Target, a SinR-like protein from Pseudomonadota (possibly one domain of it): MATTANYFMVFIKRNTSATLEDVKEKMNQALDWYRVQETLWIVYSTSDAEKLYARLSPLVKDEGSLFICKLDVNARQGWMGKDFWSWLRREDPKSQDKQ

Starting binder, a nanobody: QVQLQESGGGLVQAGGSLRLSCKASGIILSLYITTWYRQAPGKERELVALIAPRGGILTVDSVKGRFTISRDNVQNTVYLEMNNLKPEDTAVYYCNARRAGNVDGYWGQGTQVTVSS

Backbone model:
């Protein structure tokens, strides 16, 4: 069934035994993602937070942390690099070039 | 030497069907987010459908139920099957391939689809 895609903030501190590639393999099951920094990702997905949690939780259950929150990307403001804004606005005509 | 080559466009009567192809060389499309866009004269380019590396699919509401995106990993080709075409589907259709987490990607040159009433 076709569903709505949403943006999610994903805070993930992985188990020591889990690699970055383990996380990317899970993230690649979504439509897209952007790694903002070490533990903070934005994920574009047709899954809800519960499914995303189930997908990622094996990577954090021993000693990590996982928090997922749906974002209202249309209510946004910030100071970020050009690549972040280009990535976020690829489907949103309201976005403006900072340059 | 990355190339995306669209094909399958043309002139078709309303209600008809076309299948667009985006064949890639120099990259493996199953590692990329592949997106069909379209641009009608005087309008902004708009996303039509995308297929992610692990097969996640998004299709916009205006074409949902009529257009289907798919990927053939053996042929390294992404398709857009377009059914029940309407004059408002008239546009140049573009294929784009991009890695997840990246902004930059590759574009094809486009293929014209014209739907007559």
């Amino acid at each position: 069934m076709a569903t709505t895609a949403n943006y999610f903030m994903v805070f993930i501190k992985r188990n020591t035994s889990a690699t970055l590639e383990d996380v990317k393999e899970k993230m690649n099951q979504a439509l897209d993602w952007y790694r903002v920094q070490e533990t903070l990702w934005i994920v574009y997905s047709t899954s809800d937070a519960e499914k995303l949690y189930a997908r990622l939780s094996p990577l954090v259950k021993d000693e990590g942390s996982l928090f997922i929150c749906k974002l209202d990307v249309n209510a946004r403001q910030g100071w970020m690099g050009k690549d972040f804004w280009s990535w976020l606005r690829r489907e949103d005509p309201k976005s403006q070039d900072k340059q | 030497q990355v190339q995306l080559q669209e094909s399958g466009g043309g002139l078709v009567q309303a209600g008809g069907s076309l299948r667009l192809s985006c064949k890639a060389s120099g990259i493996i499309l199953s590692l990329y987010i592949t997106t069909w866009y379209r641009q009608a004269p005087g309008k902004e380019r708009e996303l039509v459908a995308l297929i992610a590396p692990r097969g996640g699919i998004l299709t916009v509401d205006s074409v949902k139920g009529r257009f289907t995106i798919s990927r053939d990993n053996v042929q390294n080709t992404v398709y857009l099957e377009m059914n029940n075409l309407k004059p408002e589907d008239t546009a140049v259709y573009y294929c784009n391939a991009r890695r997840a987490g990246n902004v930059d990607g590759y574009w094809g040159q486009g293929t014209q689809v014209t739907v007559s009433s």

Every structure and every outcome described here came from a computer model; nothing was measured at the bench. Residues are counted in order along each chain, not by an antibody numbering scheme.

The target site mixed several kinds of surface. A strand ran through Leu31, Asp32, Trp33 and Tyr34, with Tyr44 on another strand stretch. Helical residues Asn28 and Gln29 lay on one side, and Ser86 and Trp87 on another, near the charged loop residues Arg90 and Glu91. Ala2, Thr3 and Ala5 added a small loop patch.

The starting nanobody met this surface with all three of its binding loops (CDRs). In CDR1, Ile33 packed on target Asp32. In CDR2, Leu50, Ala52 and Leu58 covered target Leu31, and Arg54 formed a salt bridge with target Glu25. In CDR3, Arg98 paired with target Asp32, Ala100 lay on target Trp33, Gly101 made backbone hydrogen bonds to target Asp32 and Trp33, and Val103 packed on target Asp83 and Trp87. This was the first baseline.

## Round 1: Arg98→Gln and Asn102→Val

Were the binder to carry Arg98→Gln and Asn102→Val, its affinity for the target was predicted to fall sharply, so the baseline stayed. Both mutations sat in CDR3. Arg98 had formed a salt bridge with target Asp32, despite lying near the like-charged target Arg90, while Asn102 had only grazed target Trp87. The model found no trustworthy placement for the variant, so there were no new contacts to compare. One likely factor is that glutamine, being neutral, could not replace the salt bridge.

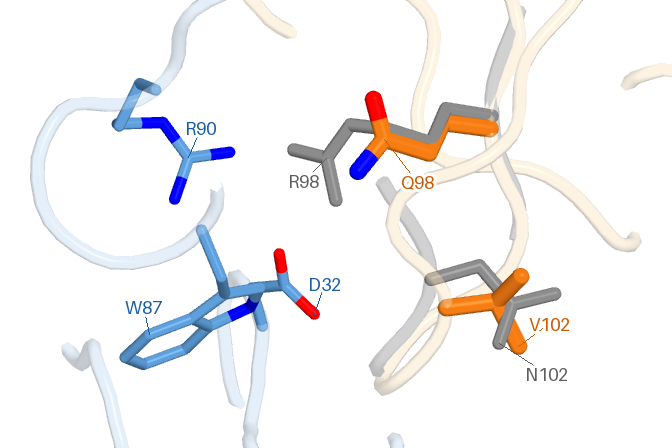
Close-up of Arg98→Gln and Asn102→Val with target residues Asp32, Trp87 and Arg90; the old side chains are gray, the new ones orange and the target's residues blue. Throughout, dashed lines are the polar contacts of just the one model drawn; the text goes by what most predictions agree on, which may be fewer bonds.

## Round 2: Gly101→Arg and Asn102→Leu

Gly101→Arg and Asn102→Leu were predicted to render the binder much less potent at binding the target than the baseline, which was kept. Gly101, in CDR3, had touched the target through its backbone alone, hydrogen bonding to target Asp32 and Trp33. Asn102 had made only slight contact with target Trp87. Again the model could not dock the variant with confidence. Arginine's long side chain may not have fitted where glycine had none, though the pairing leaves the blame unassigned.

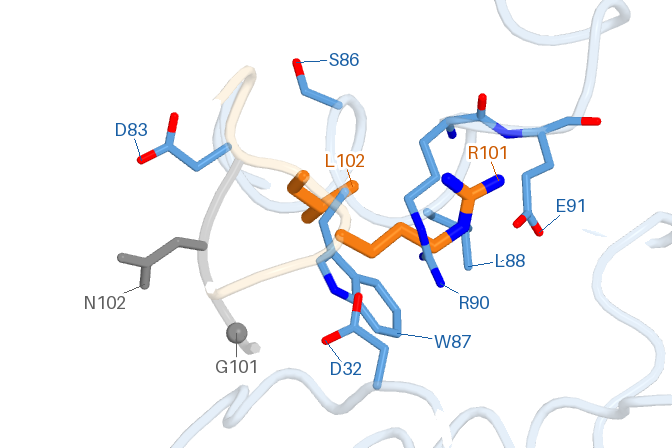
Close-up of Gly101→Arg and Asn102→Leu, the variant laid onto the earlier design's pose, with target residues including Asp32, Trp87 and Arg90.

## Round 3: Leu50→Ile and Ala100→Pro

With Leu50→Ile and Ala100→Pro adopted, the model expected the target to be held more tightly, and the pair became the new baseline. In CDR2, Leu50 had packed on target Leu31; Ile50 made only light contact with target Leu31, Tyr44 and Glu91. In CDR3, residue 100 packed on target Trp33 both before and after. Proline offers more nonpolar surface than alanine, which may have helped against the tryptophan, but the contacts do not really account for the gain.

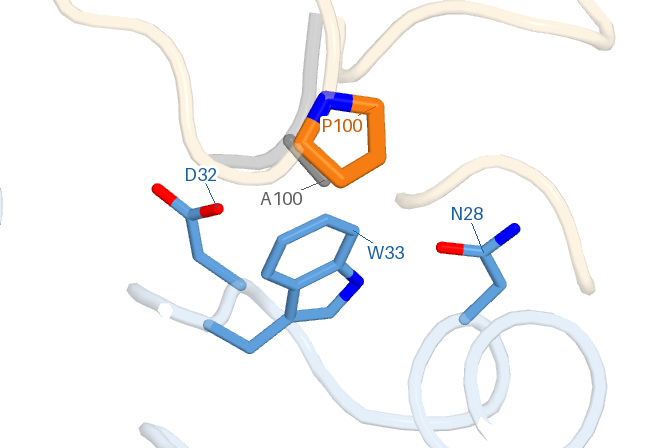
Close-up of Ala100→Pro with target residues Asn28, Asp32 and Trp33.

## Round 4: Arg98→Gln and Asn102→Leu

Binding-wise, the variant with Arg98→Gln and Asn102→Leu was predicted to be badly impaired, and the baseline was retained. In that baseline, Arg98 bridged to both target Asp32 and target Glu91, and also packed on target Arg90. Asn102 still merely skimmed target Trp87. No reliable pose emerged for the variant. As before, a neutral glutamine could not form salt bridges with the two acids, a plausible contributor to the drop.

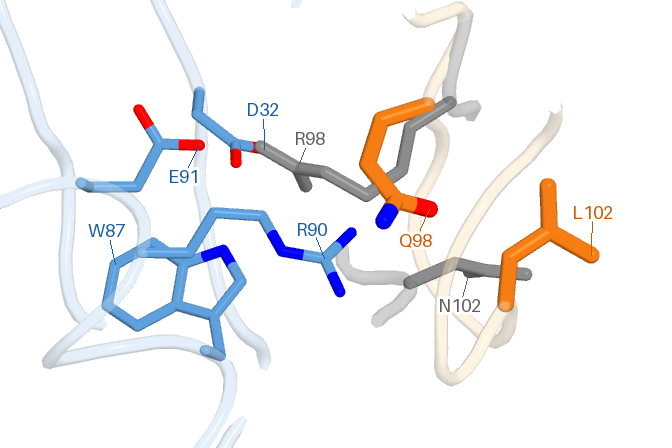
Close-up of Arg98→Gln and Asn102→Leu, the variant laid onto the earlier design's pose, with target residues Asp32, Trp87, Arg90 and Glu91.

## Round 5: Pro100→Thr and Gly101→Pro

Owing to Pro100→Thr and Gly101→Pro, the complex was predicted to weaken greatly, and neither mutation was carried forward. These neighbors lay at the heart of CDR3: Pro100 packed on target Trp33, and Gly101 made its backbone hydrogen bonds to target Asp32 and Trp33. The variant's placement was too uncertain to read. Proline is rigid and has no backbone N–H, so it may have suited position 101 poorly; the effect of threonine cannot be separated from it.

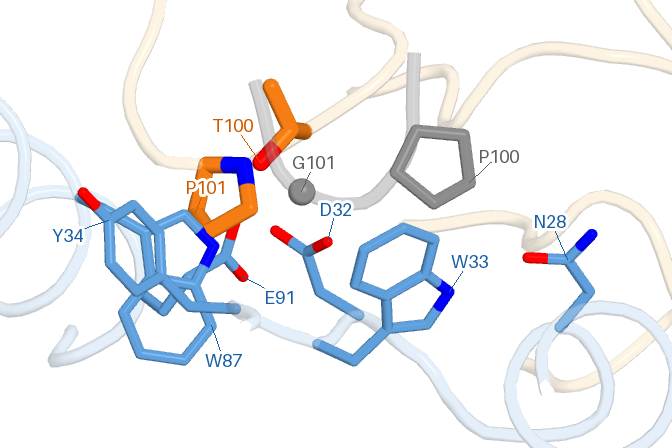
Close-up of Gly101→Pro and Pro100→Thr, the variant laid onto the earlier design's pose, with target residues including Asp32, Trp33 and Trp87.

## Round 6: Pro53→Ile and Gly56→Ala

Pro53→Ile and Gly56→Ala appeared, in the model, to improve binding to the target, and both entered the baseline. Both positions were in CDR2. Pro53 had only brushed target Asn28, whereas Ile53 packed against it. Ala56 made light contact with target Gln29, Ala30 and Leu31, where Gly56 had reached only Leu31. Nearby, the binder's Ile50 now packed firmly on target Leu31. The added nonpolar surface may explain the gain, though the two mutations were not tested apart.

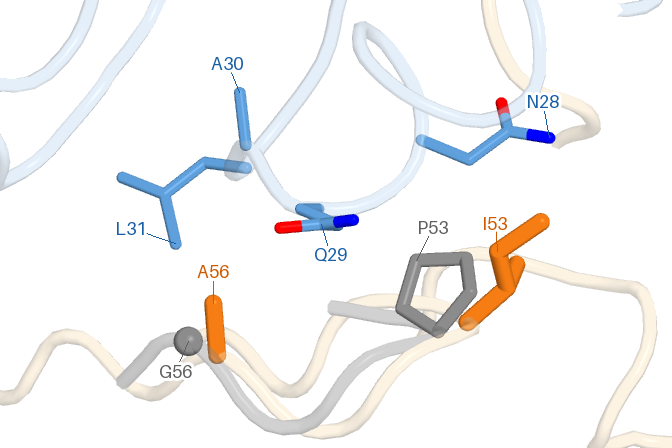
Close-up of Gly56→Ala and Pro53→Ile with target residues Asn28, Gln29, Ala30 and Leu31.

## Round 7: Ile50→Pro and Pro100→Asn

Were the binder to carry Ile50→Pro and Pro100→Asn, its affinity for the target was predicted to fall steeply, so the baseline stood. Ile50 had packed on target Leu31 from CDR2, and Pro100 on target Trp33 from CDR3. The model offered no dependable pose, leaving the fate of both contacts unknown. Asparagine is polar and so a less natural partner for the tryptophan's aromatic face, but proline at position 50 could equally have been at fault.

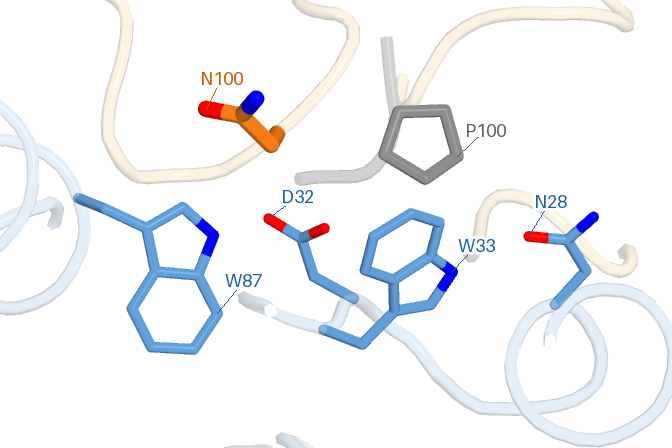
Close-up of Pro100→Asn, the variant laid onto the earlier design's pose, with target residues Asn28, Asp32, Trp33 and Trp87.

## Round 8: Ala52→Phe and Leu58→Phe

Ala52→Phe and Leu58→Phe were predicted to render the binder far less potent at binding the target than the baseline, which was left unchanged. Ala52 had packed on target Leu31; Phe52 covered both that residue and target Glu91. Leu58 had sat against target Ala5, Leu31 and Tyr44, but Phe58 packed on target Pro93 instead. The whole binder shifted. Its Tyr37 and the backbone of its Val103 gained hydrogen bonds to target Arg90, while Leu47, Ile50 and Ile53 lost their packing on target Glu91, Leu31 and Asn28. Two bulky rings were probably more than this close-fitting surface could absorb.

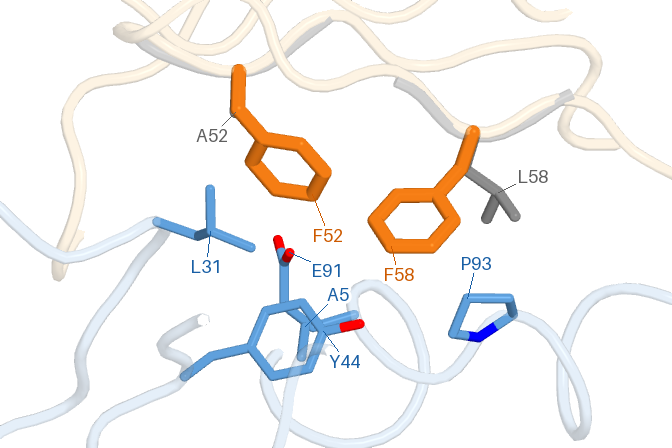
Close-up of Leu58→Phe and Ala52→Phe, the old binder laid onto the new pose, with target residues Ala5, Leu31, Tyr44, Glu91 and Pro93.

## Round 9: Ile57→Thr and Pro100→Ala

With Ile57→Thr and Pro100→Ala adopted, the target was predicted to be held about equally tightly; the baseline was not replaced. Ile57, in CDR2, had lightly touched target Leu31 and Thr46, and Thr57 stayed just as peripheral, also reaching target Met1 and Thr3. Ala100 still packed on target Trp33. Elsewhere, the binder's Arg54 gained a backbone-to-backbone hydrogen bond with target Asn28, while Leu47 lost its packing on target Glu91. Alanine is also nonpolar, which may be why the tryptophan contact survived.

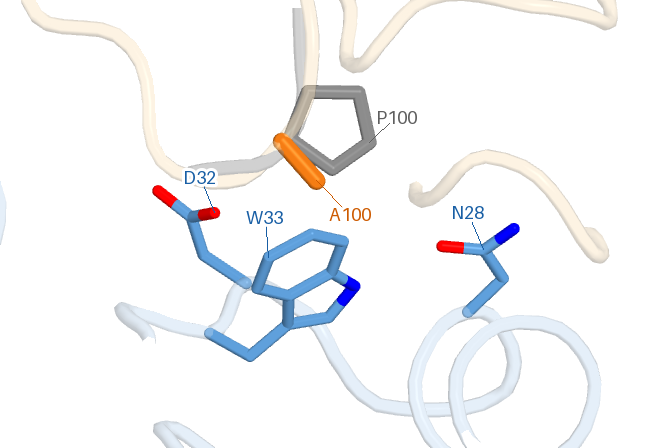
Close-up of Pro100→Ala with target residues Asn28, Asp32 and Trp33.

## Round 10: Ile53→Asn and Arg54→His

Binding-wise, the variant with Ile53→Asn and Arg54→His was predicted to be severely impaired, and the baseline remained. In CDR2, Ile53 had packed on target Asn28, but Asn53 hardly reached it. Arg54 had bridged to target Glu25; the side chain of His54 instead hydrogen bonded to the backbone of target Asn28, still packing on Asn28 and Gln29. The binder's Leu47 and Val103 lost contacts with target Glu91 and Ser86, and its Glu44 came close to the like-charged Glu91. Giving up nonpolar surface at position 53 may have contributed, but the contacts do not apportion the loss.

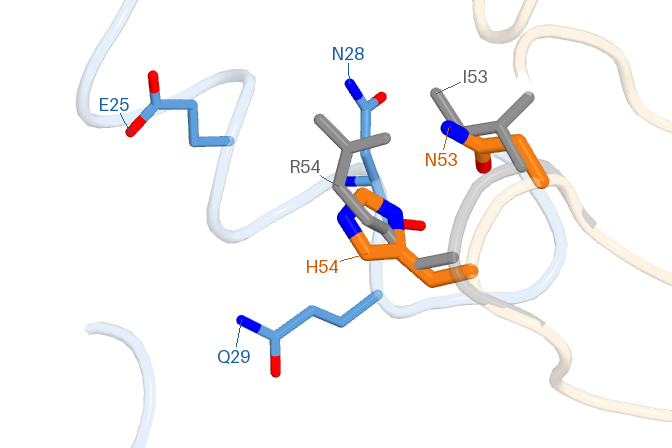
Close-up of Arg54→His and Ile53→Asn with target residues Glu25, Asn28 and Gln29.

## Round 11: Ile57→Val and Val103→Tyr

Despite Ile57→Val and Val103→Tyr, the complex was predicted to stay about as strong as before, and the baseline was kept. Val57 made the same faint contacts with target Leu31 and Thr46 as Ile57. In CDR3, Val103 had packed on target Asp83, Ser86 and Trp87; Tyr103 packed on Ser86 and Pro93. Arg54 again gained its backbone pairing with target Asn28. Tyrosine's aromatic ring could plausibly find new packing to offset what valine had supplied.

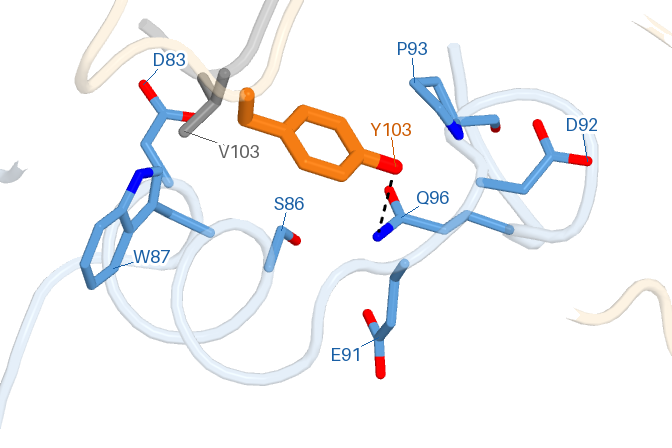
Close-up of Val103→Tyr with target residues including Asp83, Ser86, Trp87 and Pro93.

## Round 12: Ile50→Phe and Leu58→Asp

Ile50→Phe and Leu58→Asp appeared, by prediction, to impair binding to the target severely, and the baseline held its place. Phe50 packed on target Leu31, as Ile50 had, and also on target Tyr44. Asp58 hydrogen bonded to target Tyr44 but lost leucine's packing on target Ala5, Leu31 and Tyr44. The binder shifted, dropping Leu47's contact with target Glu91 and Arg54's salt bridge with target Glu25. A charged side chain was probably a poor substitute for leucine in a largely nonpolar spot.

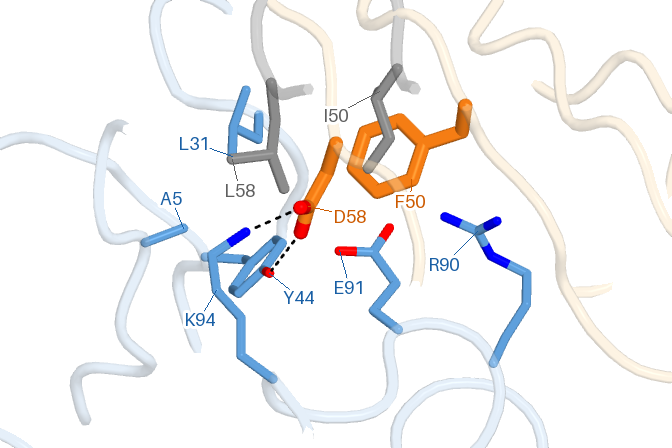
Close-up of Leu58→Asp and Ile50→Phe with target residues including Ala5, Leu31 and Tyr44.

## Round 13: Leu58→Pro and Val103→Ile

Were the binder to carry Leu58→Pro and Val103→Ile, its affinity for the target was predicted to drop markedly, so the baseline persisted. Pro58 kept packing on target Leu31 but lost target Ala5 and Tyr44. Ile103 stayed on target Asp83 and Trp87, and its backbone hydrogen bonded to target Arg90. The pose moved: binder Thr59 gained contacts with target Ala2 and Thr3, while Leu47, Ile50 and Arg54 lost packing on target Glu91, Leu31 and Asn28. Proline's smaller nonpolar surface may have filled the site less well than leucine.

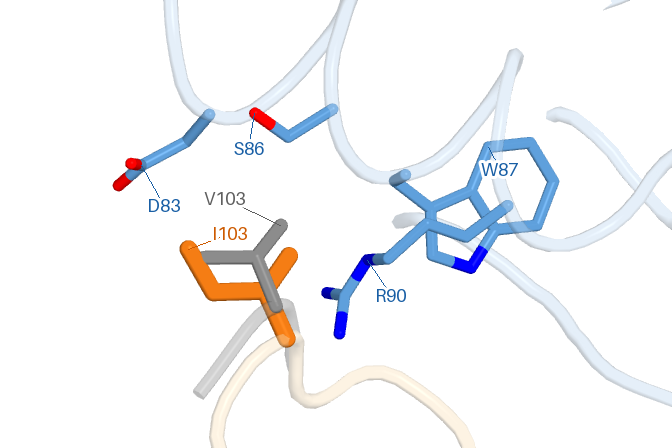
Close-up of Val103→Ile with target residues Asp83, Ser86, Trp87 and Arg90.

## Round 14: Ile50→Tyr and Asn102→Leu

Ile50→Tyr and Asn102→Leu were predicted to render the binder less potent at binding the target than the baseline, which therefore stayed. Tyr50 packed on target Leu31, as Ile50 had, and its side chain added a hydrogen bond to that residue's backbone. Leu102 only grazed target Trp87 and Arg90. Arg54 gained its backbone bond with target Asn28, but Leu47 and Val103 lost packing on target Glu91 and Asp83. Tyrosine's extra bulk may have disturbed the fit; the local contacts alone do not explain the decline.

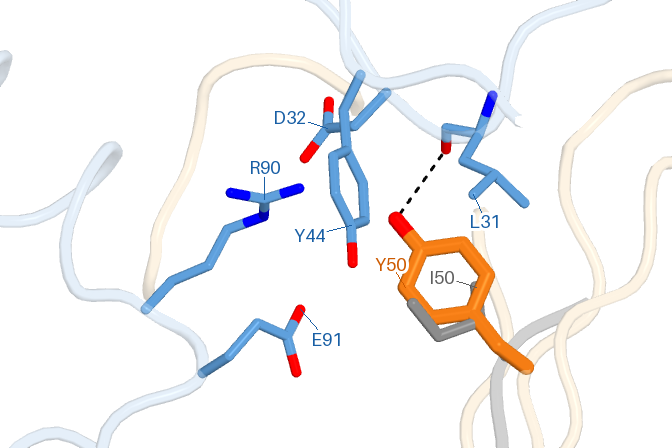
Close-up of Ile50→Tyr with target residues including Leu31, Asp32 and Tyr44.

## Round 15: Tyr32→Arg and Arg54→Gly

With Tyr32→Arg and Arg54→Gly adopted, the target was predicted to be held more tightly, and both mutations joined the baseline. Position 32, in CDR1, made no lasting target contact before or after. Gly54 gave up arginine's salt bridge with target Glu25 and its packing on target Asn28 and Gln29, keeping only a backbone-to-backbone hydrogen bond with Asn28. The binder's Tyr37 gained a hydrogen bond to target Glu91, while Val103 lost target Asp83. The contacts do not clearly explain the gain, nor show which mutation mattered.

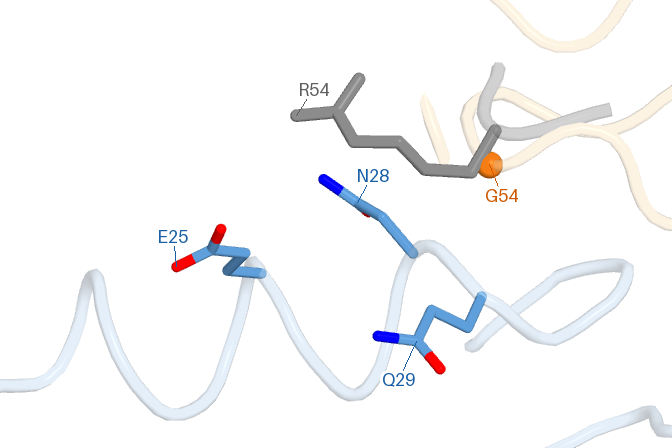
Close-up of Arg54→Gly with target residues Glu25, Asn28 and Gln29.

## Round 16: Ala52→Arg and Gly105→Arg

Binding-wise, the variant with Ala52→Arg and Gly105→Arg was predicted to be heavily impaired, and the baseline was preserved. Ala52 had packed on target Leu31 from CDR2, whereas Gly105, in CDR3, had made no stable contact. The model could not place this variant convincingly. A long, charged arginine was probably unsuited to the small nonpolar footprint of Ala52, although Arg105 may also have played a part.

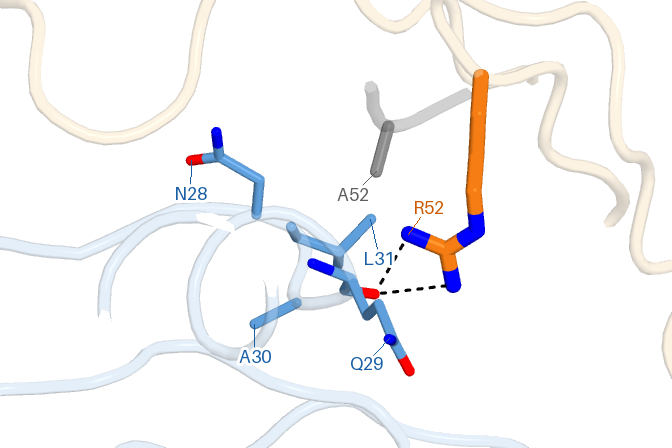
Close-up of Ala52→Arg with target residues Asn28, Gln29, Ala30 and Leu31.

## Round 17: Gly54→Asp and Arg98→His

Owing to Gly54→Asp and Arg98→His, the complex was predicted to weaken, and the baseline was not changed. Asp54 kept the backbone bond with target Asn28 and added packing on Asn28 and Gln29. His98 hydrogen bonded to target Asp32 but lost arginine's salt bridges with Asp32 and Glu91. Binder residues Tyr37 and Leu47 also lost their contacts with target Glu91. Histidine is often neutral, so it may have held the acidic pair less firmly than arginine.

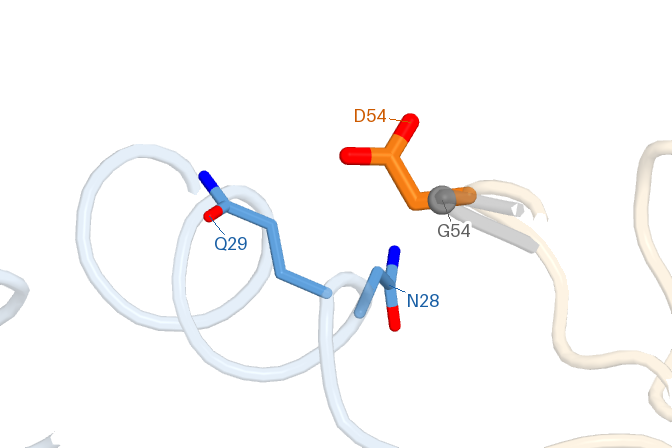
Close-up of Gly54→Asp with target residues Asn28 and Gln29.

## The final design

The best design was the baseline set in round 15, predicted to bind far better than the start. It carried Tyr32→Arg, Leu50→Ile, Pro53→Ile, Arg54→Gly, Gly56→Ala and Ala100→Pro.

Final binder: QVQLQESGGGLVQAGGSLRLSCKASGIILSLRITTWYRQAPGKERELVAIIAIGGAILTVDSVKGRFTISRDNVQNTVYLEMNNLKPEDTAVYYCNARRPGNVDGYWGQGTQVTVSS

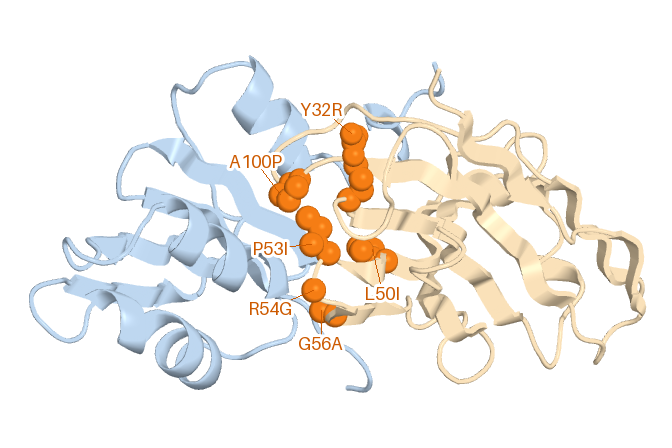
The whole final complex, with the target pale blue, the binder pale orange and the side chains that differ from the start shown as orange spheres.

## What this target wants from a binder

The predictions favor a positive charge at binder position 98, where arginine meets target Asp32 and Glu91. Glutamine and histidine both accompanied losses, though always beside another mutation. They also favor glycine at 101, whose backbone bonds to target Asp32 and Trp33; arginine and proline there both came with steep drops.

Around target Leu31, they favor modest nonpolar side chains: isoleucine at 50, alanine at 52 and leucine at 58. Larger, charged or proline replacements tried there coincided with losses, but no position was tested alone. Isoleucine at 53 suits target Asn28 better, by prediction, than asparagine did in its pairing.

Position 100 seems to want a nonpolar residue against target Trp33. Proline and alanine both served, while threonine and asparagine appeared only in failing pairs. Position 103 looks more forgiving, since tyrosine roughly matched valine, and position 57 tolerated threonine and valine.

At position 54, the salt bridge with target Glu25 seems dispensable, as glycine came with a gain, though Tyr32→Arg arrived alongside it. The broad caution is to avoid bulk or charge against target Leu31, and to avoid disturbing Arg98 or Gly101.